Nanobody substitutions against a Pseudomonas TonB family protein

The target is a TonB family protein of the ferric siderophore uptake system in Pseudomonas.

Target sequence: MRRSWEGRVILRIKVLPNGRAGAVEVTKSSGKPVLDEAAVEAVRNWKFIPAKRGDTPIEGFATQTIDFKLPE

Starting nanobody, numbered sequentially along the chain: QVQLVESGGGVVQPGRSLRLSCAASGFISGVRKMGWYRQAPGKQRELVASIRIASGTINYADSVKGRFTISRDNSKNTMYLQMNSLKPEDTAVYYCAKIIRLRSFEVFYWGQGTQVTVSS

The two are predicted to dock like this:
Amino acid sequence: MRRSWEGRVILRIKVLPNGRAGAVEVTKSSGKPVLDEAAVEAVRNWKFIPAKRGDTPIEGFATQTIDFKLPE
Amino acid sequence: QVQLVESGGGVVQPGRSLRLSCAASGFISGVRKMGWYRQAPGKQRELVASIRIASGTINYADSVKGRFTISRDNSKNTMYLQMNSLKPEDTAVYYCAKIIRLRSFEVFYWGQGTQVTVSS
């Protein structure tokens, strides 16, 4: 195992009814602002499954753990 | 609300089999690889098996080659790990992951994990 984990970010993501990310909060920082910013940027391009009330999509929250690894 | 959900873990005797499933409930653009990782107590999380999405190339850790098989069912957005001939050293929490490239990083999106315990 030559590669080691570069950092871990935990995010709390407001998931909008259309499945896009709204507000994104860093709940646990990697200690490296560049990795935290990259994690936030990454989740803004995701399509989530929104929360529902019956068949109606509603706003909700998701927690996501993201790890970064450098090649060599 | 969780984007990747592992299931199928349990307690089994050595030599037995288990099948893990990883269900994904959303889309992440740019996924390059999907895989199974495991973490035993006091150890770092390590690769078990992975699939490159574009090529379908499969990679296994040496310790599991010939015993474990990774597969996926795209119609169900589900990935599997068939684990045969289980050994006590396979005891760990097993995580599924989706991996993207962001700039120069590999970025790992983890599930919550499922425990596998192999003991006599």
């Amino acid at each position: 195992m030559r590669r080691s984990w570069e950092g871990r970010v935990i995010l709390r993501i407001k998931v909008l009814p259309n499945g896009r990310a709204g507000a994104v909060e860093v709940t646990k920082s990697s200690g490296k602002p560049v990795l935290d910013e990259a994690a936030v940027e990454a989740v803004r391009n995701w399509k989530f499954i929104p929360a529902k009330r019956g068949d109606t999509p509603i706003e909700g929250f998701a927690t996501q753990t993201i790890d970064f690894k450098l090649p060599e | 609300q969780v984007q990747l959900v592992e299931s199928g873990g349990g307690v089994v005797q050595p030599g037995r089999s288990l099948r893990l499933s990883c269900a994904a409930s959303g889309f992440i653009s740019g996924v390059r690889k999907m895989g199974w990782y495991r973490q035993a107590p006091g150890k770092q999380r390590e690769l078990v098996a992975s699939i490159r999405i574009a090529s379908g190339t499969i990679n296994y850790a040496d310790s599991v080659k010939g015993r474990f098989t990774i597969s996926r069912d795209n119609s169900k957005n589900t990935m599997y790990l068939q684990m045969n001939s289980l050994k006590p050293e396979d005891t760990a929490v097993y995580y599924c992951a989706k991996i993207i490239r962001l700039r120069s990083f590999e970025v790992f999106y983890w599930g919550q994990g499922t425990q596998v315990t192999v003991s006599s």

Every structure and binding effect described here is computed, and none is measured.

Round 1 is G26V in the binder's CDR1, and it is a predicted improvement for binding. Glycine has no side chain and only grazes target K47 and I49, whereas valine rests against target W46 and F48. A small branched hydrophobe is a natural partner for those aromatic rings, and covering them probably accounts for the gain. This variant becomes the reference, the design that further substitutions are made on and compared with.

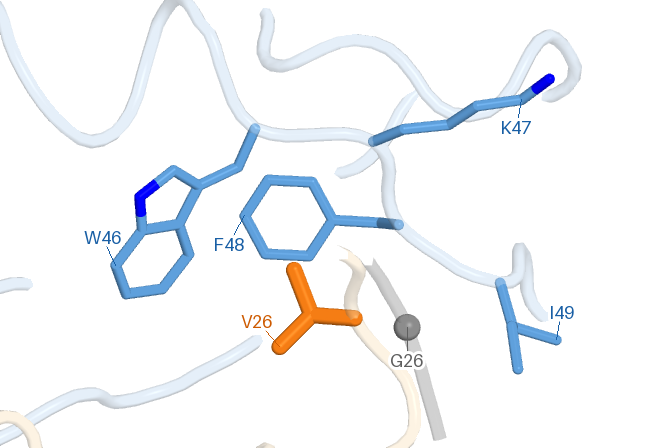
G26V beside target W46, K47, F48 and I49, with the old side chain in gray, the new one in orange and target residues in blue. Dashes in these pictures mark polar contacts in a single prediction; the description keeps to bonds found in a majority of the models.

For round 2, swap in S104L+F105W in CDR3 and the binder ends up with stronger predicted binding. L104 leans on target L70, which serine hardly reached. W105 keeps the phenylalanine's contacts with target L35, F68 and L70, gives up those with E6 and K69, and adds a hydrogen bond to the backbone of target W5. Binder F108 and W110 both lose contact with that W5. The extra hydrophobic surface and the indole's hydrogen bond donor could each help, but the two substitutions arrive together, so the credit cannot be divided. Both join the reference.

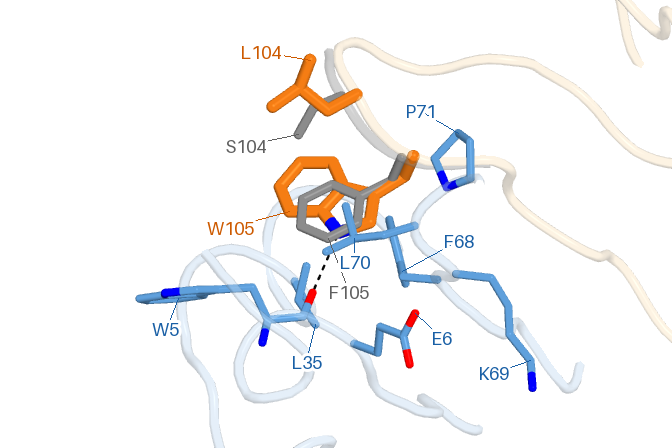
S104L+F105W with target W5, L35, F68, L70 and their neighbors.

Carrying V26G in round 3, the binder forms a modelled interaction that is far weaker than that of the reference. Back at glycine, the position no longer covers target W46 and F48 and merely brushes K47 and I49. This supports the idea that the aromatic patch needs a side chain against it, and V26 stays.

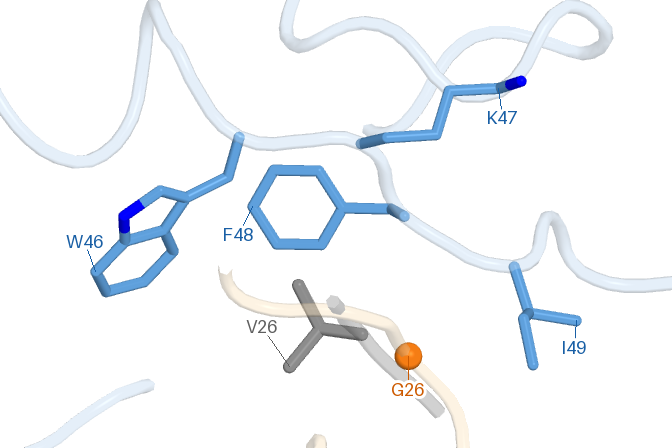
V26G next to target W46, K47, F48 and I49.

With Y109E in round 4, the nanobody is expected to be a much weaker binder than the reference. The CDR3 tyrosine lies against target W46, Q64 and I66. The glutamate cannot be placed reliably, so there are no new contacts to interpret. A likely explanation is that a largely nonpolar site loses its ring and is offered a charge that is costly to take out of water. The substitution is dropped.

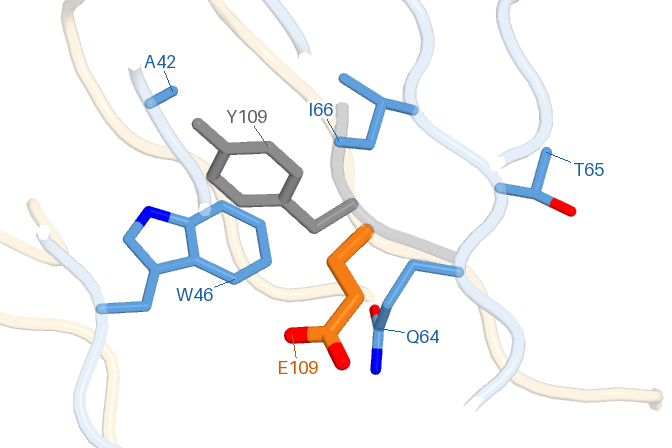
Y109E with target A42, W46, Q64, T65 and I66.

Introduced at the same position in round 5, Y109F improves computed binding. Phenylalanine meets target W46, Q64 and I66 just as tyrosine does, so the contacts alone do not explain the difference. The only thing removed is the hydroxyl, which may have been partly buried without a good partner. The reference now carries G26V+S104L+F105W+Y109F.

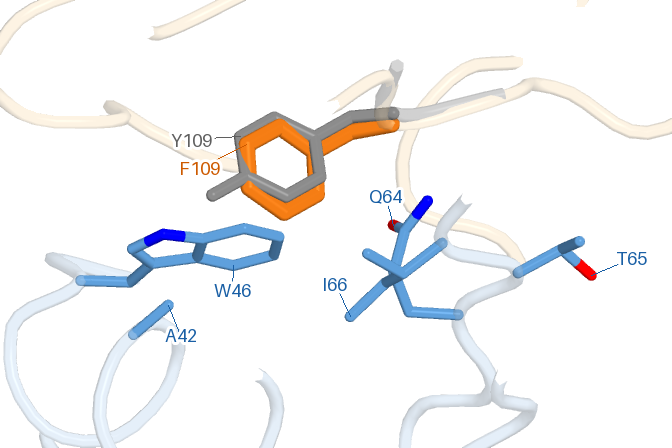
Y109F among target A42, W46, Q64, T65 and I66.

Put F108Q into CDR3 for round 6 and predicted binding ends up far weaker. Glutamine keeps both the main-chain hydrogen bond with target D67 and the contact with target K69, and binder L102 even picks up target A38. None of that accounts for the loss. One possibility is that a flat ring covers the aliphatic stem of the lysine better than a flexible amide can. F108 is retained.

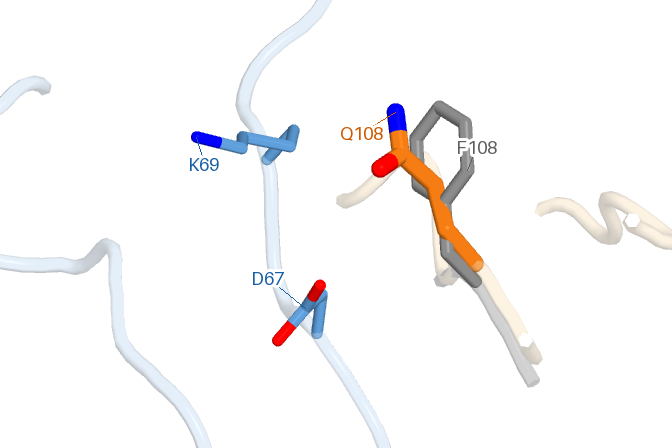
F108Q alongside target D67 and K69.

Carrying F27I+F109W in round 7, the binder makes a much weaker computed interaction than the reference does. In CDR1, I27 preserves the main-chain hydrogen bond with target K47 but loses the ring's packing against K47 and I49. W109 still meets target W46, Q64 and I66, and extends to A42 and V43. The cost could come from lost packing at 27, crowding at 109 or both. Touching more residues does not guarantee a better fit, and neither substitution is kept.

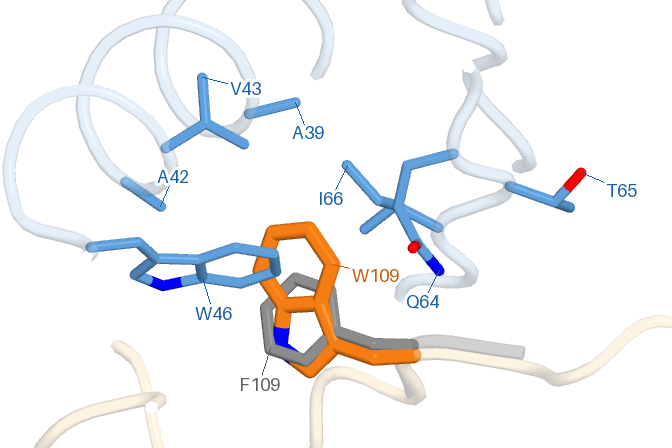
F109W with target A42, V43, W46, Q64, I66 and nearby residues.

With F108W in round 8, the design is predicted to be a weaker binder than the reference. Phenylalanine lies on target K69 and pairs its backbone with D67, while tryptophan manages only a glancing contact with D67. Binder L102 gains target A42 and F68, and binder W105 gains K69. Farther away, however, binder Q3 leaves target F48 and A62, and binder S25 loses its backbone hydrogen bond with target I49. The larger ring seems to disturb how the nanobody sits, and it is not carried forward.

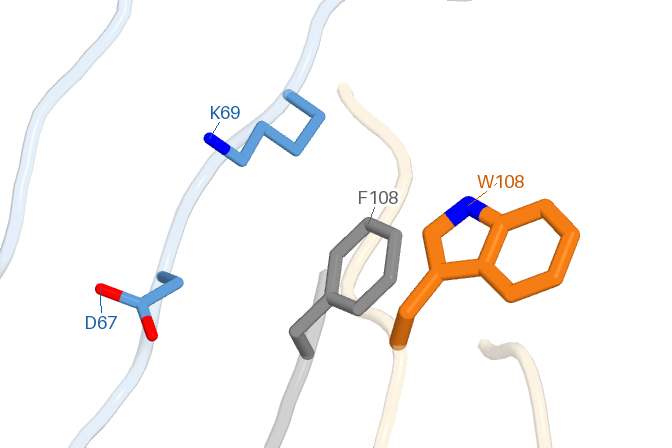
F108W near target D67 and K69.

Round 9 introduces I28L in CDR1, a setback for predicted binding. Both isomers sit against target W46, so the contacts offer no explanation. Isoleucine branches closer to the backbone, which may suit the loop's conformation or the fit against the indole. The reference keeps I28.

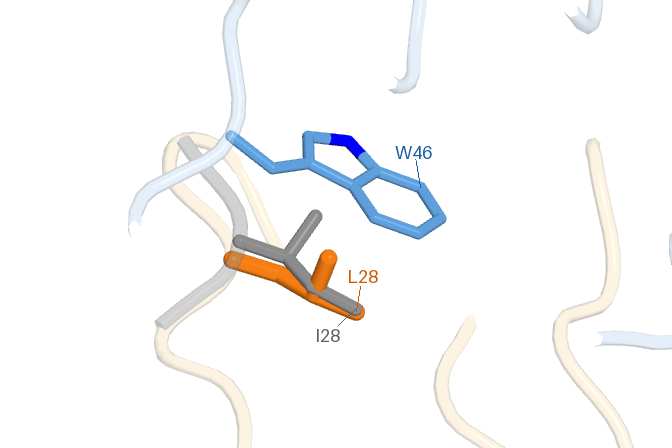
I28L against target W46.

Swap in F108Y for round 10 and the nanobody is predicted to bind about as well as the reference. Tyrosine reproduces the backbone hydrogen bond with target D67 and the packing against K69. The six-membered ring appears to be what matters, and a hydroxyl is tolerated better here than at binder position 109. With no clear gain, the reference is unchanged.

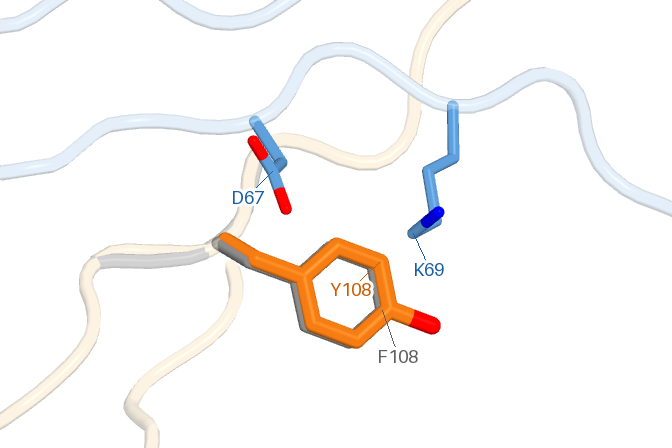
F108Y beside target D67 and K69.

Carrying E106K+F108D in round 11, the binder forms a far weaker modelled interaction than the reference. K106 keeps the main-chain hydrogen bond with target K69 and also lies against that residue. D108 touches K69 and forms a salt bridge with it, but the backbone bond to target D67 is gone. The whole binder shifts: its Q1 and V2 reach target Q64 and W46 respectively, its Q3 leaves F48 and A62, and its S25 no longer hydrogen bonds to I49. The salt bridge apparently cannot make up for the other changes, though the two substitutions cannot be judged separately. Both are discarded.

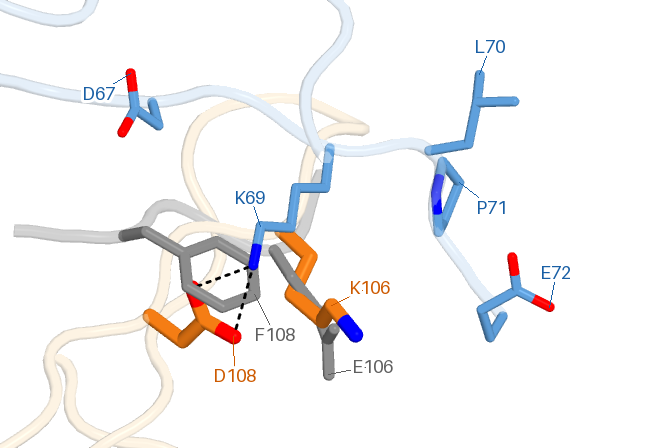
E106K+F108D with target D67, K69, L70, P71 and E72.

With W105L in round 12, the nanobody is expected to bind more weakly than the reference. Leucine still touches target F68 and L70, but it falls short of L35 and has no side-chain donor for the backbone of target W5. Binder E106 gains a contact with target P71. Because only position 105 changes, this suggests that the tryptophan's reach, its hydrogen bond or both are useful in their own right. W105 stays.

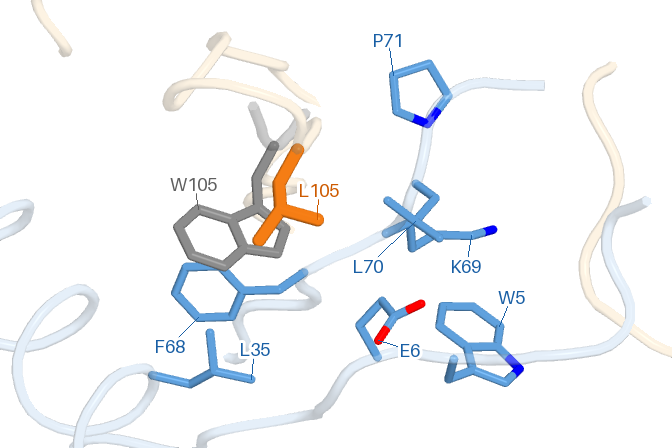
W105L with target W5, L35, F68, L70 and surrounding residues.

Round 13 applies V26G again, now on a reference containing F109, and it is a setback for computed binding. Valine's packing on target W46 and F48 gives way to faint contacts with K47, F48 and I49, while binder Q3 trades target A62 for W46. The penalty is less severe than in round 3 but points the same way, so V26 remains.

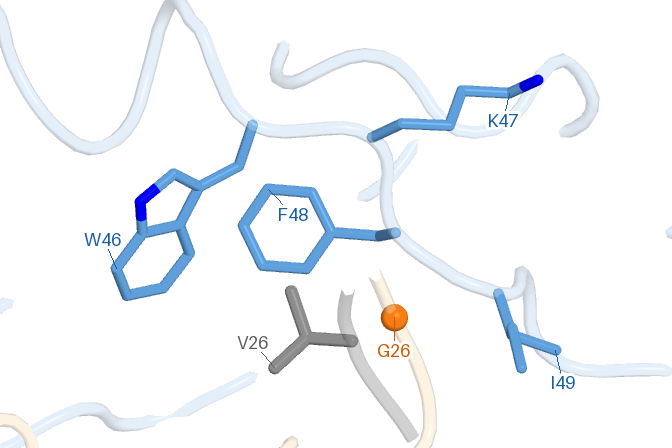
V26G by the target segment from W46 to I49.

Substitute I28W in round 14 and the binder ends up weaker in the prediction. Tryptophan contacts target W46 as isoleucine does, and its added bulk finds no new partner. The contacts leave the loss unexplained, but together with I28L it hints that shape matters more here than hydrophobicity alone. I28 is kept.

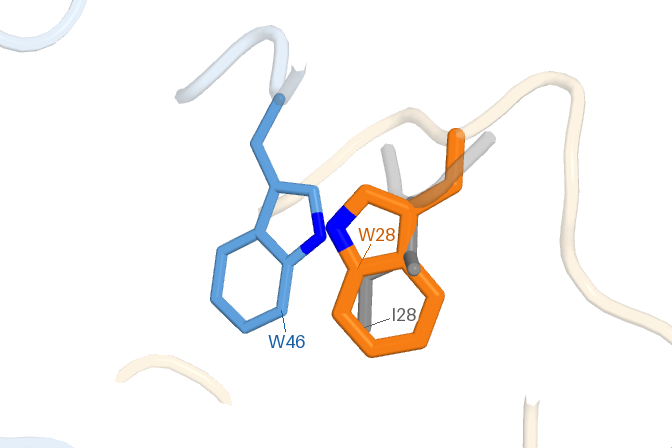
I28W next to target W46.

Carrying F109M in round 15, the binder has a weaker predicted interaction with the target than the reference has. Methionine maintains contact with target W46 and Q64 but loses I66. A slim, flexible chain probably fills this site less completely than a rigid phenyl ring, even though both are nonpolar. The reference holds on to F109.

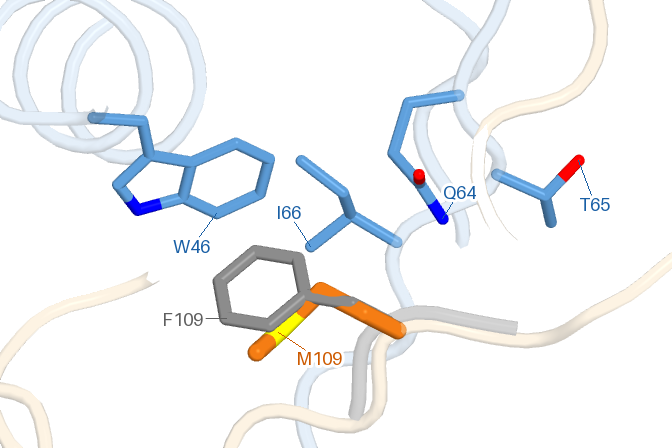
F109M with target W46, Q64, T65 and I66.

With L104W+W105M in round 16, the design is modelled as a weaker binder than the reference. In the current reference, L104 only skims target K69, L70 and P71, and W104 likewise just skims L70 and P71. M105 retains target L35 and F68 but loses L70 and the hydrogen bond to the backbone of W5. Losing W105 is a plausible cause, given round 12, although a contribution from L104W cannot be excluded. Neither is adopted.

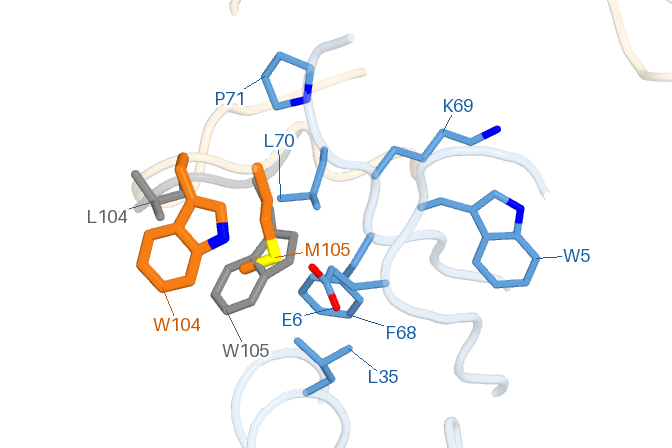
L104W+W105M with target W5, L35, F68, L70, P71 and their neighbors.

Introduced in round 17, I28F+F109Y is a large setback for predicted binding. F28 still lies on target W46, and Y109 still meets W46, Q64 and I66, so the contacts do not reveal why. Round 5 already favors phenylalanine over tyrosine at 109, and the other replacements for I28 also lose ground. Both substitutions may therefore contribute, though I28F is not tested alone. The reference stands.

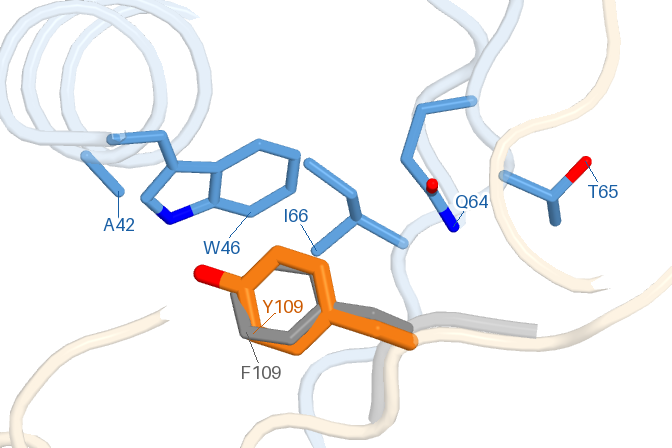
F109Y beside target A42, W46, Q64, T65 and I66.

The best design overall is the reference from round 5, carrying G26V+S104L+F105W+Y109F. It is predicted to bind far better than the starting nanobody, and its interface is modelled with confidence.

Final sequence: QVQLVESGGGVVQPGRSLRLSCAASVFISGVRKMGWYRQAPGKQRELVASIRIASGTINYADSVKGRFTISRDNSKNTMYLQMNSLKPEDTAVYYCAKIIRLRLWEVFFWGQGTQVTVSS

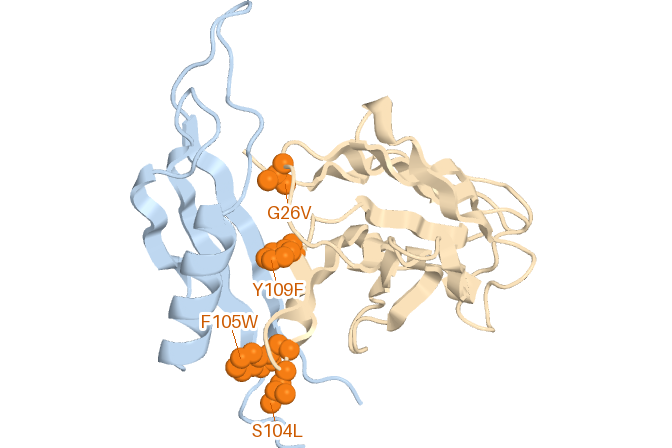
The whole final complex, with the target in pale blue, the binder in pale orange and the side chains that differ from the start as orange spheres.

For this target, the predictions favor backbone pairing supported by hydrophobic side chains of closely matched size. Binder E106, F108 and W110 form main-chain hydrogen bonds along a target strand at K69, D67 and T65, and binder Q1 pairs with F61 and T63. Binder S25 and F27 pair in the same way with the target loop at I49 and K47.

Around target W46, the favored binder residues are a compact valine at 26, isoleucine at 28 and phenylalanine at 109, with F27 lying against target K47 and I49. Toward target L35, F68 and L70, the preference is for tryptophan at binder position 105, where it can both pack and donate a hydrogen bond. Binder position 108 does best with phenylalanine or tyrosine over target K69. Leucine at 104 is compatible with all this, but its own contribution is not isolated.

The predictions argue against leaving binder position 26 without a side chain, reshaping or enlarging 28, and shrinking 105. They also disfavor glutamine or tryptophan at 108, and a charge, a hydroxyl or a flexible chain at 109. Extra bulk or a new salt bridge is not favored when it comes with the loss of backbone pairing.